# Fitting a Nanobody to a YceI-like Domain

Target, a lipid/polyisoprenoid-binding YceI-like domain-containing protein from unclassified Gilvibacter: MSVFAQIEHELSFTIKNFGVNVDGSFGASKVMGTLDLNNPQQTKLEATVDVKTIDTGNSTRDEHLKEAEYFDAVNFPEIRFRSIALAVVGLNNYQLSGILTIKGSSQEVAIPLELETDGSQYLKGELSINRLDFGVGGRSLILSKTVVISLRLEVPKS

Starting binder, a nanobody: QVQLVESGGGLVQAGGSLRLSCAASGRTFSINFMAWFRQAPGKEREFVAAVFRDGKIRYADSVKGRFTISRDNAKNTVFLQMNSLKPEDTAVYYCAADLSGRGDFYLNPDLYWGQGTQVTVSS

This is the structural model for those sequences.
Amino acid sequence: MSVFAQIEHELSFTIKNFGVNVDGSFGASKVMGTLDLNNPQQTKLEATVDVKTIDTGNSTRDEHLKEAEYFDAVNFPEIRFRSIALAVVGLNNYQLSGILTIKGSSQEVAIPLELETDGSQYLKGELSINRLDFGVGGRSLILSKTVVISLRLEVPKS
Amino acid sequence: QVQLVESGGGLVQAGGSLRLSCAASGRTFSINFMAWFRQAPGKEREFVAAVFRDGKIRYADSVKGRFTISRDNAKNTVFLQMNSLKPEDTAVYYCAADLSGRGDFYLNPDLYWGQGTQVTVSS
């Protein structure tokens, strides 16, 4: 039985800068919807991330990332995801497809997810995106265009 | 304004070594970091190594353990010691300098470039 709920989650990202991984997160994010692995076709998820809460471990960089060249947080305060489908692609393996919107630009994405059980059930996966497809900063010889997003979603108990 | 002149490129057999030099002149007191980039035929220019005013050093993953960047502040010169060279290291190597003063937290540096020096590694 699928229930609309707030879904507990972990969300982080990694990008290379000067050949070194920079890890980041957002202090405020929300995932809402229905997620029932017995009825994956009924999955409907929406996520919002508050851009101004970005945290890369450096306050000067975090302020710079909120400026017009990067996230433009004044005009685009949220990153959004809206699901299309959760498909079963193998034993304990799923694919979550949906629309990712950053800085007013929308792209369809497919997120491979693996079911893990550790007391509770979790879907864990990674998504690689090209920040230039969303207009987040320009081309750079130092800052990578590839951003690796890591997520973990707790499957609600019925 | 700053001028950068590279030297030390050439032809070397795989497994060999080369040492590149980059001499800076002009407003050198404004330089925050100096760096090496390289560009192979048909590829985009890529970061290799950087040394900052405070002595901090950064390397691209592809060259870690084989290349060493160093600096002689008295002569405003940066060196790239390249050991264990591979055919894949064949490229034009460019020296670059950042005059923005923003350190390694900078997301979009304003780089000044040298003319480049060719490194060719034969198998």

## The site

Residues are numbered sequentially along each chain as shown. Every structure and outcome here is computed, and no experiment stands behind any of them.

The starting nanobody covers a mostly greasy patch of the target. Target F18 is the hub: binder F33 (CDR1), F47 (framework) and A50, F52 and R58 (CDR2) all rest against it. Framework residues F37, R45 and W113 cover target L141, with F37 also reaching I142. CDR3 spans a more mixed surface, where L107 lies against target R61, L65, Y70 and L143, and N108 hydrogen-bonds to E69. Each variant below is compared with the incumbent, the best design so far.

## The F18 hub and the rim of CDR3

Problem: In CDR2, R58 lies against target F18. The edit is R58→F. Explain whether this variant is predicted to gain or lose affinity compared with the incumbent.

Solution: It is predicted to gain affinity, by a clear margin, so F58 is carried forward. F58 keeps the contact with F18, now ring against ring. A likely reason is that an uncharged aromatic suits this greasy neighbor better than arginine does.

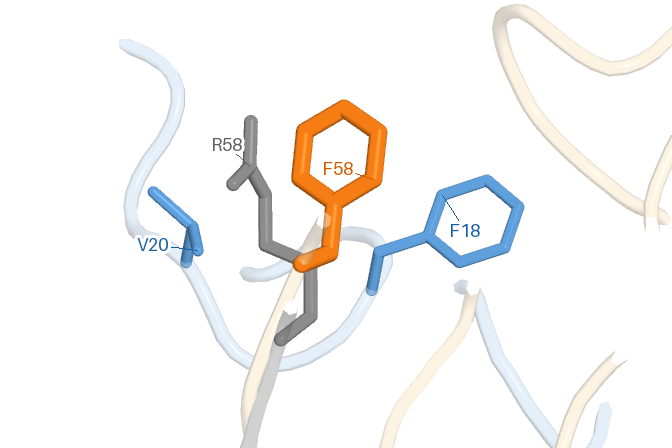
Close-up of R58→F, with the old side chain gray, the new one orange and target residues F18 and V20 blue. These views use one predicted model apiece and draw its polar contacts as dashes; a bond that most other predictions lack is treated as absent in the text.

Problem: N108, in CDR3, sits near target G138 and R139 with little real contact. The edit is N108→L. Would it be considered an affinity-maturing change in the model?

Solution: No, it is predicted to erode affinity, and N108 stays. L108 finds I142, but F105 loses its backbone hydrogen bond to Y70 and L107 leaves G137. The new greasy contact probably doesn't repay those losses.

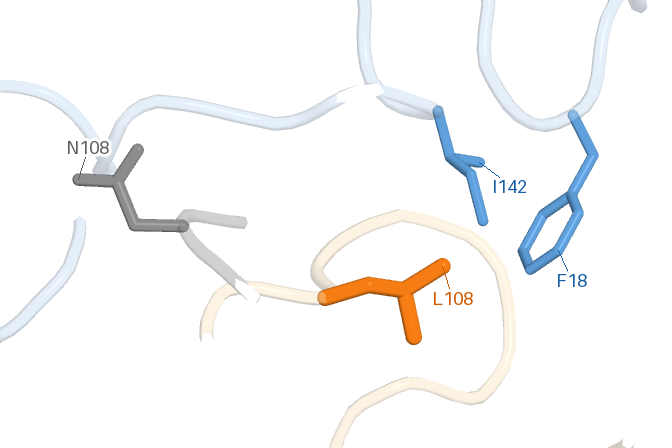
Close-up of N108→L, the old binder laid onto the new pose, with target residues F18 and I142.

Problem: Y59, at the edge of CDR2, comes near target F18, G19 and V20 without settling on them. The edit is Y59→V. Is predicted binding preserved, improved or reduced?

Solution: Preserved, according to the model, and the incumbent stands. V59 only approaches G19. R45 gains L141, while F105 loses N17 and its backbone bond to Y70. Tyrosine had little contact here to give up, which may be why its loss costs so little.

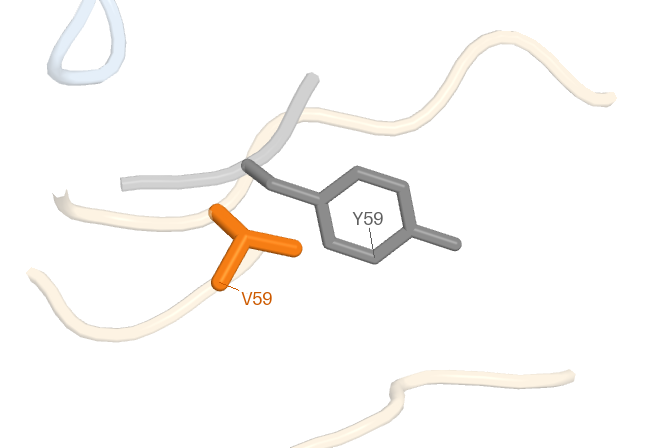
Close-up of Y59→V, with no target residue near enough to be drawn.

Problem: Three edits arrive together: F33→I, Y59→L and N108→Q. F33 lies against target F18 and I142, while Y59 and N108 make only loose approaches. Does this variant gain or lose affinity in the prediction?

Solution: It is predicted to lose affinity, and heavily, so none of the edits is kept. The model doesn't settle on a reliable placement for this variant, so its contacts can't be read, and the loss can't be assigned to any one edit.

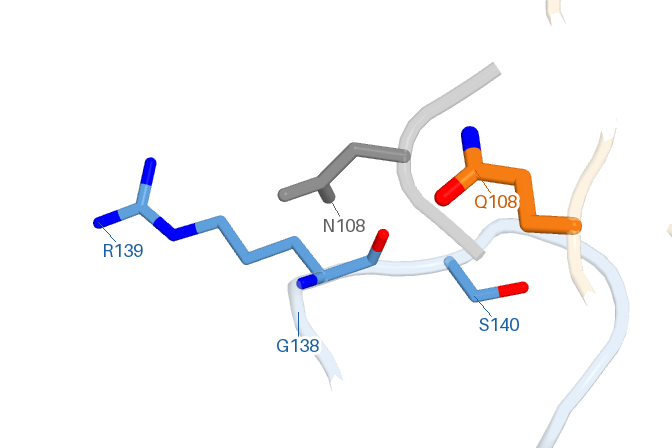
Close-up of N108→Q, the variant laid onto the earlier design's pose, with target residues G138, R139 and S140.

Problem: L107, in CDR3, rests against target E69, Y70, G137 and L143. The edit is L107→Y. Would this count as affinity maturation, as modelled?

Solution: No, predicted affinity stays flat, and L107 remains. Y107 only comes near Y70. Elsewhere, binder E44 forms a salt bridge with target R139 and R45 reaches L141, gains that may offset what position 107 gives up.

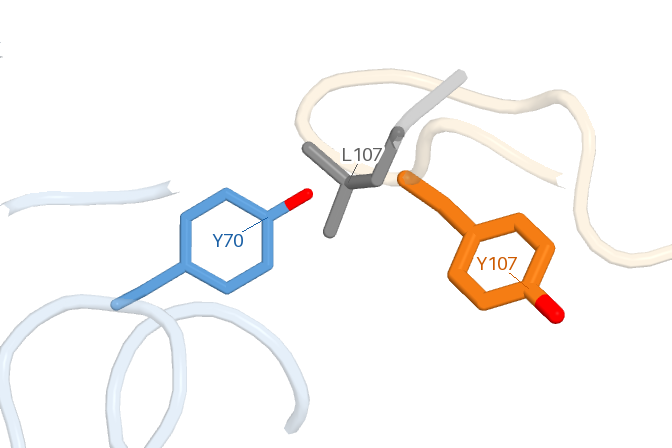
Close-up of L107→Y, the old binder laid onto the new pose, with target residue Y70.

Problem: F33, in CDR1, lies against target F18 and I142. The edit is F33→G. Is binding expected to be preserved, improved or reduced?

Solution: Reduced, the model predicts, and F33 stays. G33 holds no steady contact and the whole pose shifts: F105 trades N17, L65 and its backbone bond to Y70 for N58, Y106 meets H64, and R45 meets L141. Glycine has no side chain to offer F18, which probably accounts for the loss.

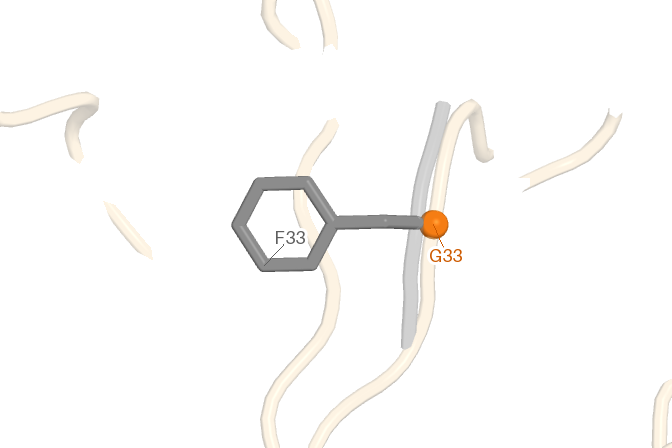
Close-up of F33→G, the old binder laid onto the new pose, with no target residue near enough to be drawn.

## CDR3 across R61, Y70 and E69

Problem: Two CDR3 edits come together, F105→L and P109→K. F105 rests against target N17, R61, L65, Y70 and L143, and its backbone hydrogen-bonds to Y70. P109 merely comes near R139. Does the variant gain or lose affinity by prediction?

Solution: It is predicted to gain affinity, by a large margin, and both edits are carried forward. L105 lies against R61, H64, L65, Y70 and L143, while K109 forms a salt bridge with E69. R45 also reaches L141, Y106 reaches F18 and L107 reaches G138. Opposite charges at K109 and E69 offer one likely reason, but the edits aren't separated.

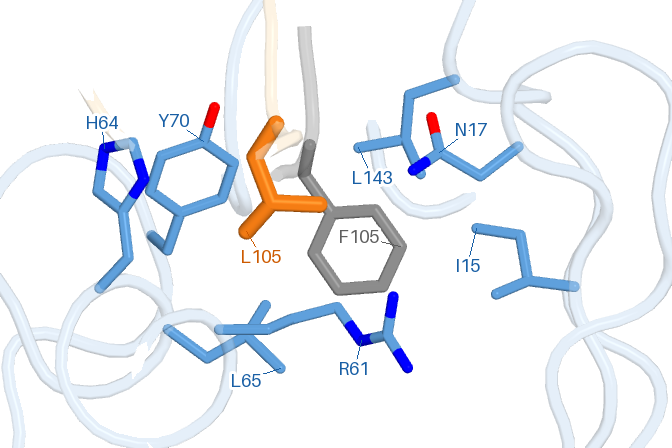
Close-up of F105→L, with target residues I15, N17, R61, H64, L65, Y70 and L143.

Problem: In the new incumbent, N108 is well engaged. It shares a backbone-to-backbone hydrogen bond with target R139, rests against R139 and S140, and its side chain hydrogen-bonds to the backbone of L141. The edit is again N108→L. Would it be an affinity-maturing change in this setting?

Solution: No, it is predicted to erode affinity sharply, and N108 stays. L108 keeps the backbone bond to R139 and lies against L141. D104 gains a hydrogen bond to N17, but F47 loses G19 and L107 loses Y70. Leucine's side chain can't hydrogen-bond, so the link to the L141 backbone goes, a likely part of the cost.

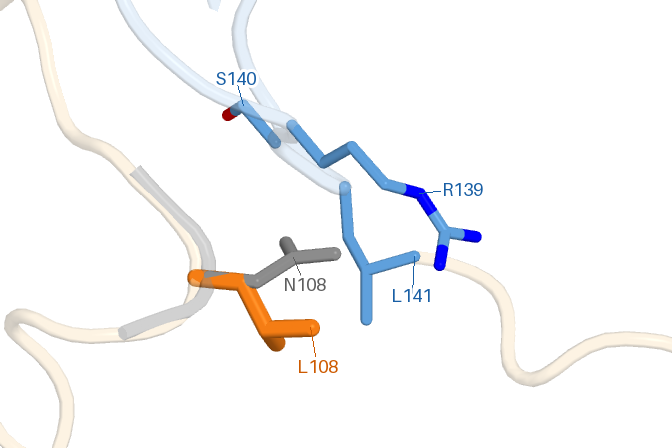
Close-up of N108→L, with target residues R139, S140 and L141.

Problem: Three edits come together: F58→Y, R102→K and Y106→I. F58 lies against target F18. R102 touches H64 and forms a salt bridge with E67. Y106 touches F18, and its backbone hydrogen-bonds to S140. Is predicted binding preserved, improved or reduced?

Solution: Improved, according to the model, and all three edits are carried forward. Y58 touches F18 and V20, K102 pairs with E69 instead of E67, and I106 keeps its backbone bond while resting against I142. L105 regains a backbone bond to Y70, though L107 leaves Y70. Greasy I106 against greasy I142 may help, but no single edit can claim the gain.

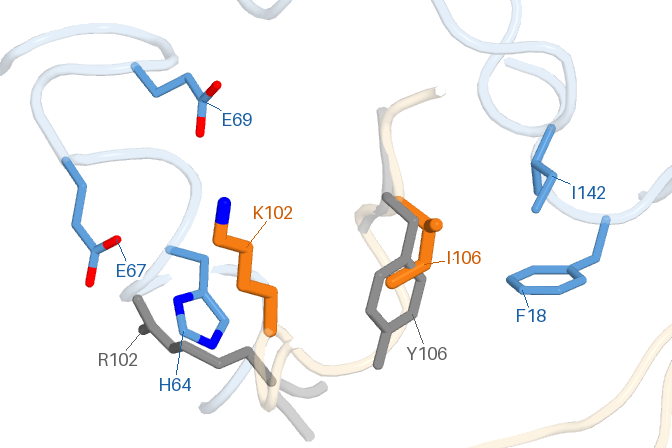
Close-up of Y106→I and R102→K, with target residues F18, H64, E67, E69 and I142.

Problem: The edits are D104→K and L107→F. D104 forms a salt bridge with target R61, touches F18, and hydrogen-bonds to N17 through its backbone. L107 rests against E69, G137 and G138. Does the variant gain or lose affinity in the prediction?

Solution: It is predicted to lose affinity heavily, and neither edit is kept. The pose shifts. K104 lies against H64, while F107 moves to F18 and I142 with a backbone bond to S140. Y58 loses V20, K102 loses E69 and L105 loses R61. Putting a positive charge where D104 paired with positive R61 is a probable fault, though F107 may share the blame.

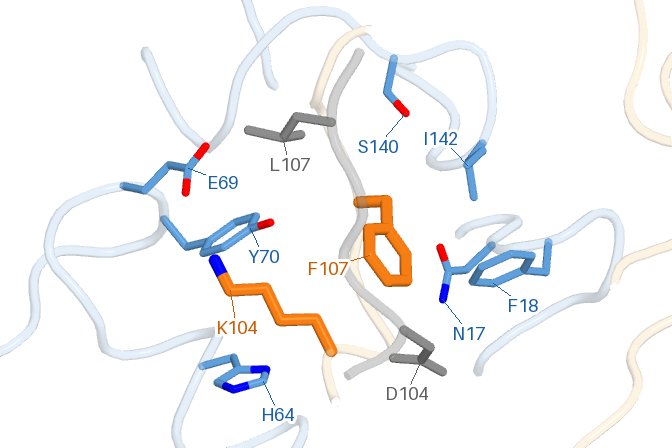
Close-up of L107→F and D104→K, with target residues N17, F18, H64, E69, Y70, S140 and I142.

## CDR2 and the middle of CDR3

Problem: The edits are Y58→R and Y59→K. Y58 rests against target F18 and V20, and Y59 only approaches F18. Would this pair be considered affinity-maturing by the model?

Solution: No, predicted affinity stays flat, and both tyrosines remain. R58 still lies against F18 but leaves V20, and K59 finds no steady partner. The surviving F18 contact may be enough to hold the level. Arginine at 58 thus looks less costly here than the first variant suggested.

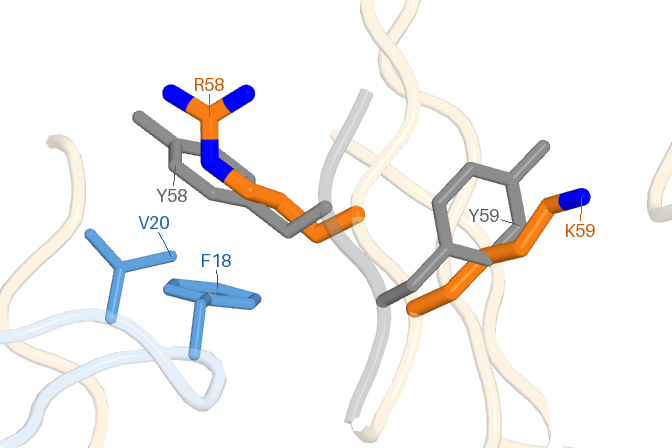
Close-up of Y58→R and Y59→K, with target residues F18 and V20.

Problem: The edits are L105→I and L107→H. L105 rests against target R61, H64, L65, Y70 and L143, with a backbone hydrogen bond to Y70. L107 touches E69, G137 and G138. Is binding expected to be preserved, improved or reduced?

Solution: Reduced, and by a wide margin in the prediction, so both leucines stay. H107 keeps its contacts and adds hydrogen bonds to Y70 and the G138 backbone. I105, however, loses H64, L143 and the backbone bond, and K109 loses its salt bridge with E69. The thinner contact at 105 is a plausible cause, not an isolated one.

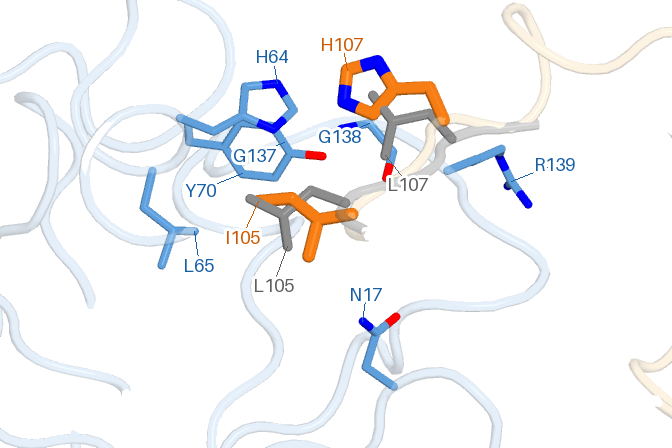
Close-up of L105→I and L107→H, with target residues N17, H64, L65, Y70, G137, G138 and R139.

Problem: The edits are L105→Y and K109→R. L105 has the same contacts as before, and K109 forms a salt bridge with target E69. Does this variant gain or lose affinity, as predicted?

Solution: It is predicted to lose affinity heavily, and the incumbent stands. R109 keeps the salt bridge, as its matching charge allows. Y105 keeps R61, H64, Y70 and L143 but gives up L65 and the backbone bond to Y70. Suspicion therefore falls on the bulkier, more polar Y105, without proof.

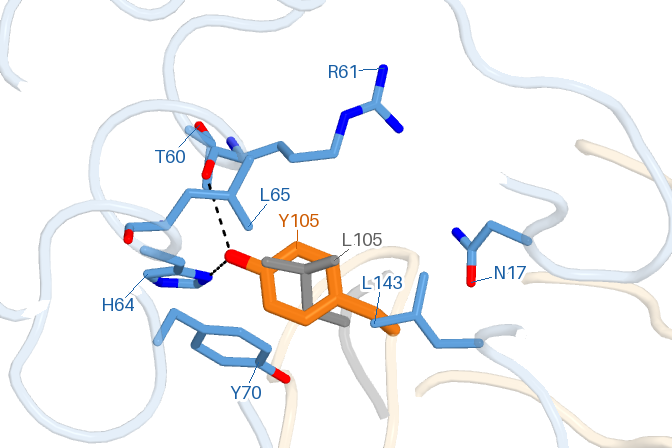
Close-up of L105→Y, with target residues N17, T60, R61, H64, L65, Y70 and L143.

## The flanks of CDR3

Problem: D98, at the start of CDR3, has no steady contact with the target. The edit is D98→A. Would it be an affinity-maturing change in the model?

Solution: Yes, it is predicted to mature affinity by a clear margin, and A98 is carried forward. A98 touches nothing steadily either. L107 gains Y70 while K102 loses its salt bridge with E69, so the contacts don't really explain the gain.

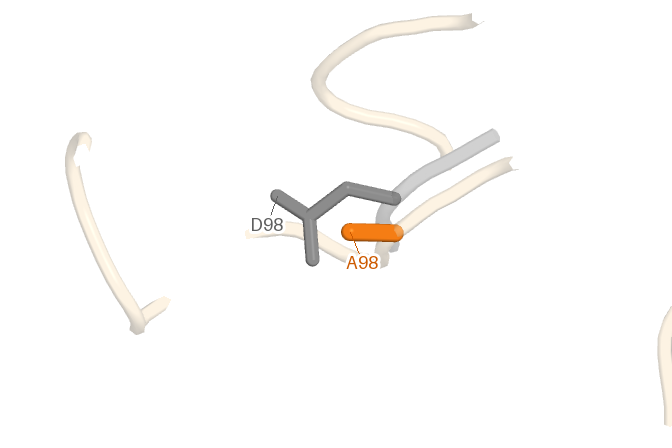
Close-up of D98→A, with no target residue near enough to be drawn.

Problem: The edits are K102→R, L105→F and N108→H. K102 now only approaches target H64 and E69. L105 keeps its five neighbors and backbone bond to Y70, and N108 its bonds to R139 and the L141 backbone. Is predicted binding preserved, improved or reduced?

Solution: Reduced sharply, the model predicts, and no edit is kept. R102 gains a salt bridge with E69 plus packing and a backbone bond at H64. F105 keeps its backbone bond but swaps H64 and Y70 packing for I15, N17 and V22. H108 loses S140 and the side-chain bond to L141. Binder D110 also ends up near E69, where like charges should repel, but the three edits can't be untangled.

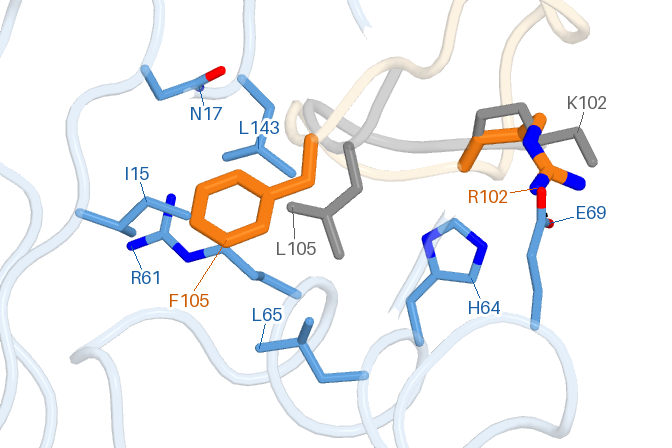
Close-up of L105→F and K102→R, with target residues I15, N17, R61, H64, L65, E69 and L143.

Problem: The edits are D104→P and L105→F. D104 forms a salt bridge with target R61 and a backbone hydrogen bond to N17. L105 is placed as before. Does the variant gain or lose affinity in the prediction?

Solution: It is predicted to lose affinity heavily, and neither edit is kept. P104 retains the backbone bond and touches T60, R61 and H64. F105 reaches N17 but loses H64 and the backbone bond to Y70. Proline has no charge to pair with R61, a likely part of the loss.

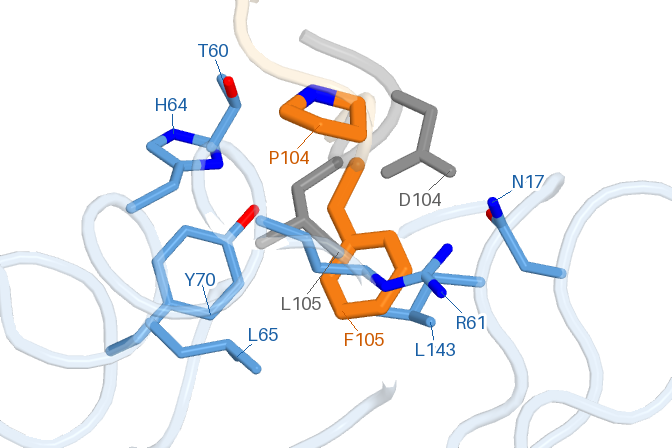
Close-up of L105→F and D104→P, with target residues N17, T60, R61, H64, L65, Y70 and L143.

Problem: Y58 rests against target F18 and V20. The edit is Y58→F. Would this count as affinity maturation, as modelled?

Solution: No, predicted affinity stays flat, and Y58 remains. F58 touches the same two residues, K102 regains E69 and D104 touches F18. The ring appears to matter more than the hydroxyl in this swap.

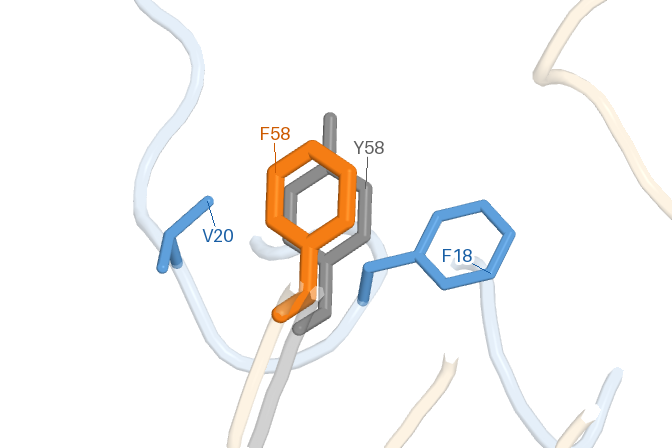
Close-up of Y58→F, with target residues F18 and V20.

Problem: D104 pairs with target R61 and hydrogen-bonds to N17 through its backbone. The edit is D104→P, this time alone. Is binding expected to be preserved, improved or reduced?

Solution: Reduced, by a clear margin in the model, and D104 stays. P104 keeps the backbone bond and rests against R61, but the salt bridge is gone, which probably explains the loss. The same proline alongside F105 fell further, hinting that F105 adds a cost of its own.

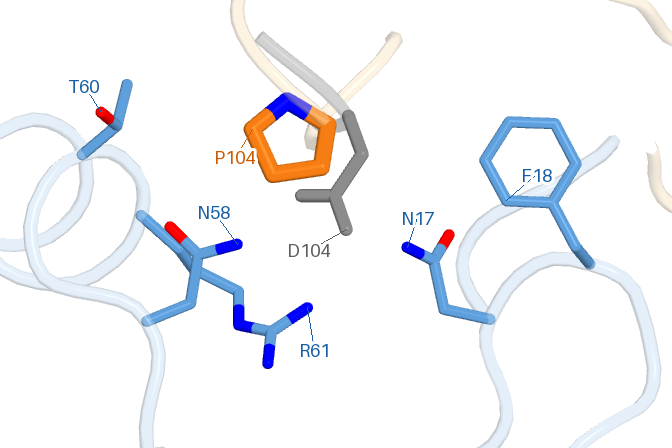
Close-up of D104→P, with target residues N17, F18, N58, T60 and R61.

## The final design

The overall best is the incumbent that carries R58→Y, D98→A, R102→K, F105→L, Y106→I and P109→K. It is predicted to bind far better than the starting design.

Final binder: QVQLVESGGGLVQAGGSLRLSCAASGRTFSINFMAWFRQAPGKEREFVAAVFRDGKIYYADSVKGRFTISRDNAKNTVFLQMNSLKPEDTAVYYCAAALSGKGDLILNKDLYWGQGTQVTVSS

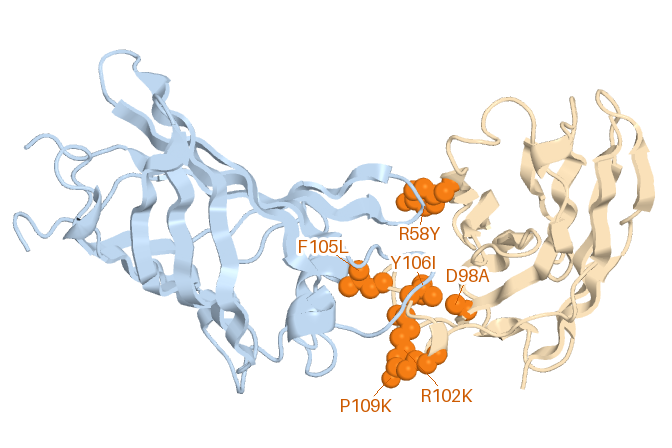
The whole final complex, with the target pale blue, the binder pale orange and the side chains that differ from the start shown as orange spheres.

## What this target wants from a binder

The predictions favor a greasy anchor over target F18. Keep phenylalanine at 33, since glycine there costs affinity. At 58, an aromatic helped early on, yet arginine was tolerated later beside Y59→K, so that preference is soft. Position 59 is forgiving.

In CDR3, they favor leucine at 105, among R61, H64, L65, Y70 and L143. Isoleucine, tyrosine and phenylalanine all accompanied heavy losses, though never alone. Keep an acid at 104 to face R61: proline alone is costly, and lysine came with a heavy loss. Keep asparagine at 108, where its side chain can bond to the L141 backbone; leucine lost ground both times.

A positive charge at 109 suits E69, and isoleucine at 106 suits I142, but both arrived in company, as did lysine at 102. Leucine at 107 is a safe choice, although tyrosine held level in an early design. Alanine at 98 helps for reasons the contacts don't show. Above all, avoid greasy side chains at 108, lost charge at 104 and an emptied position 33.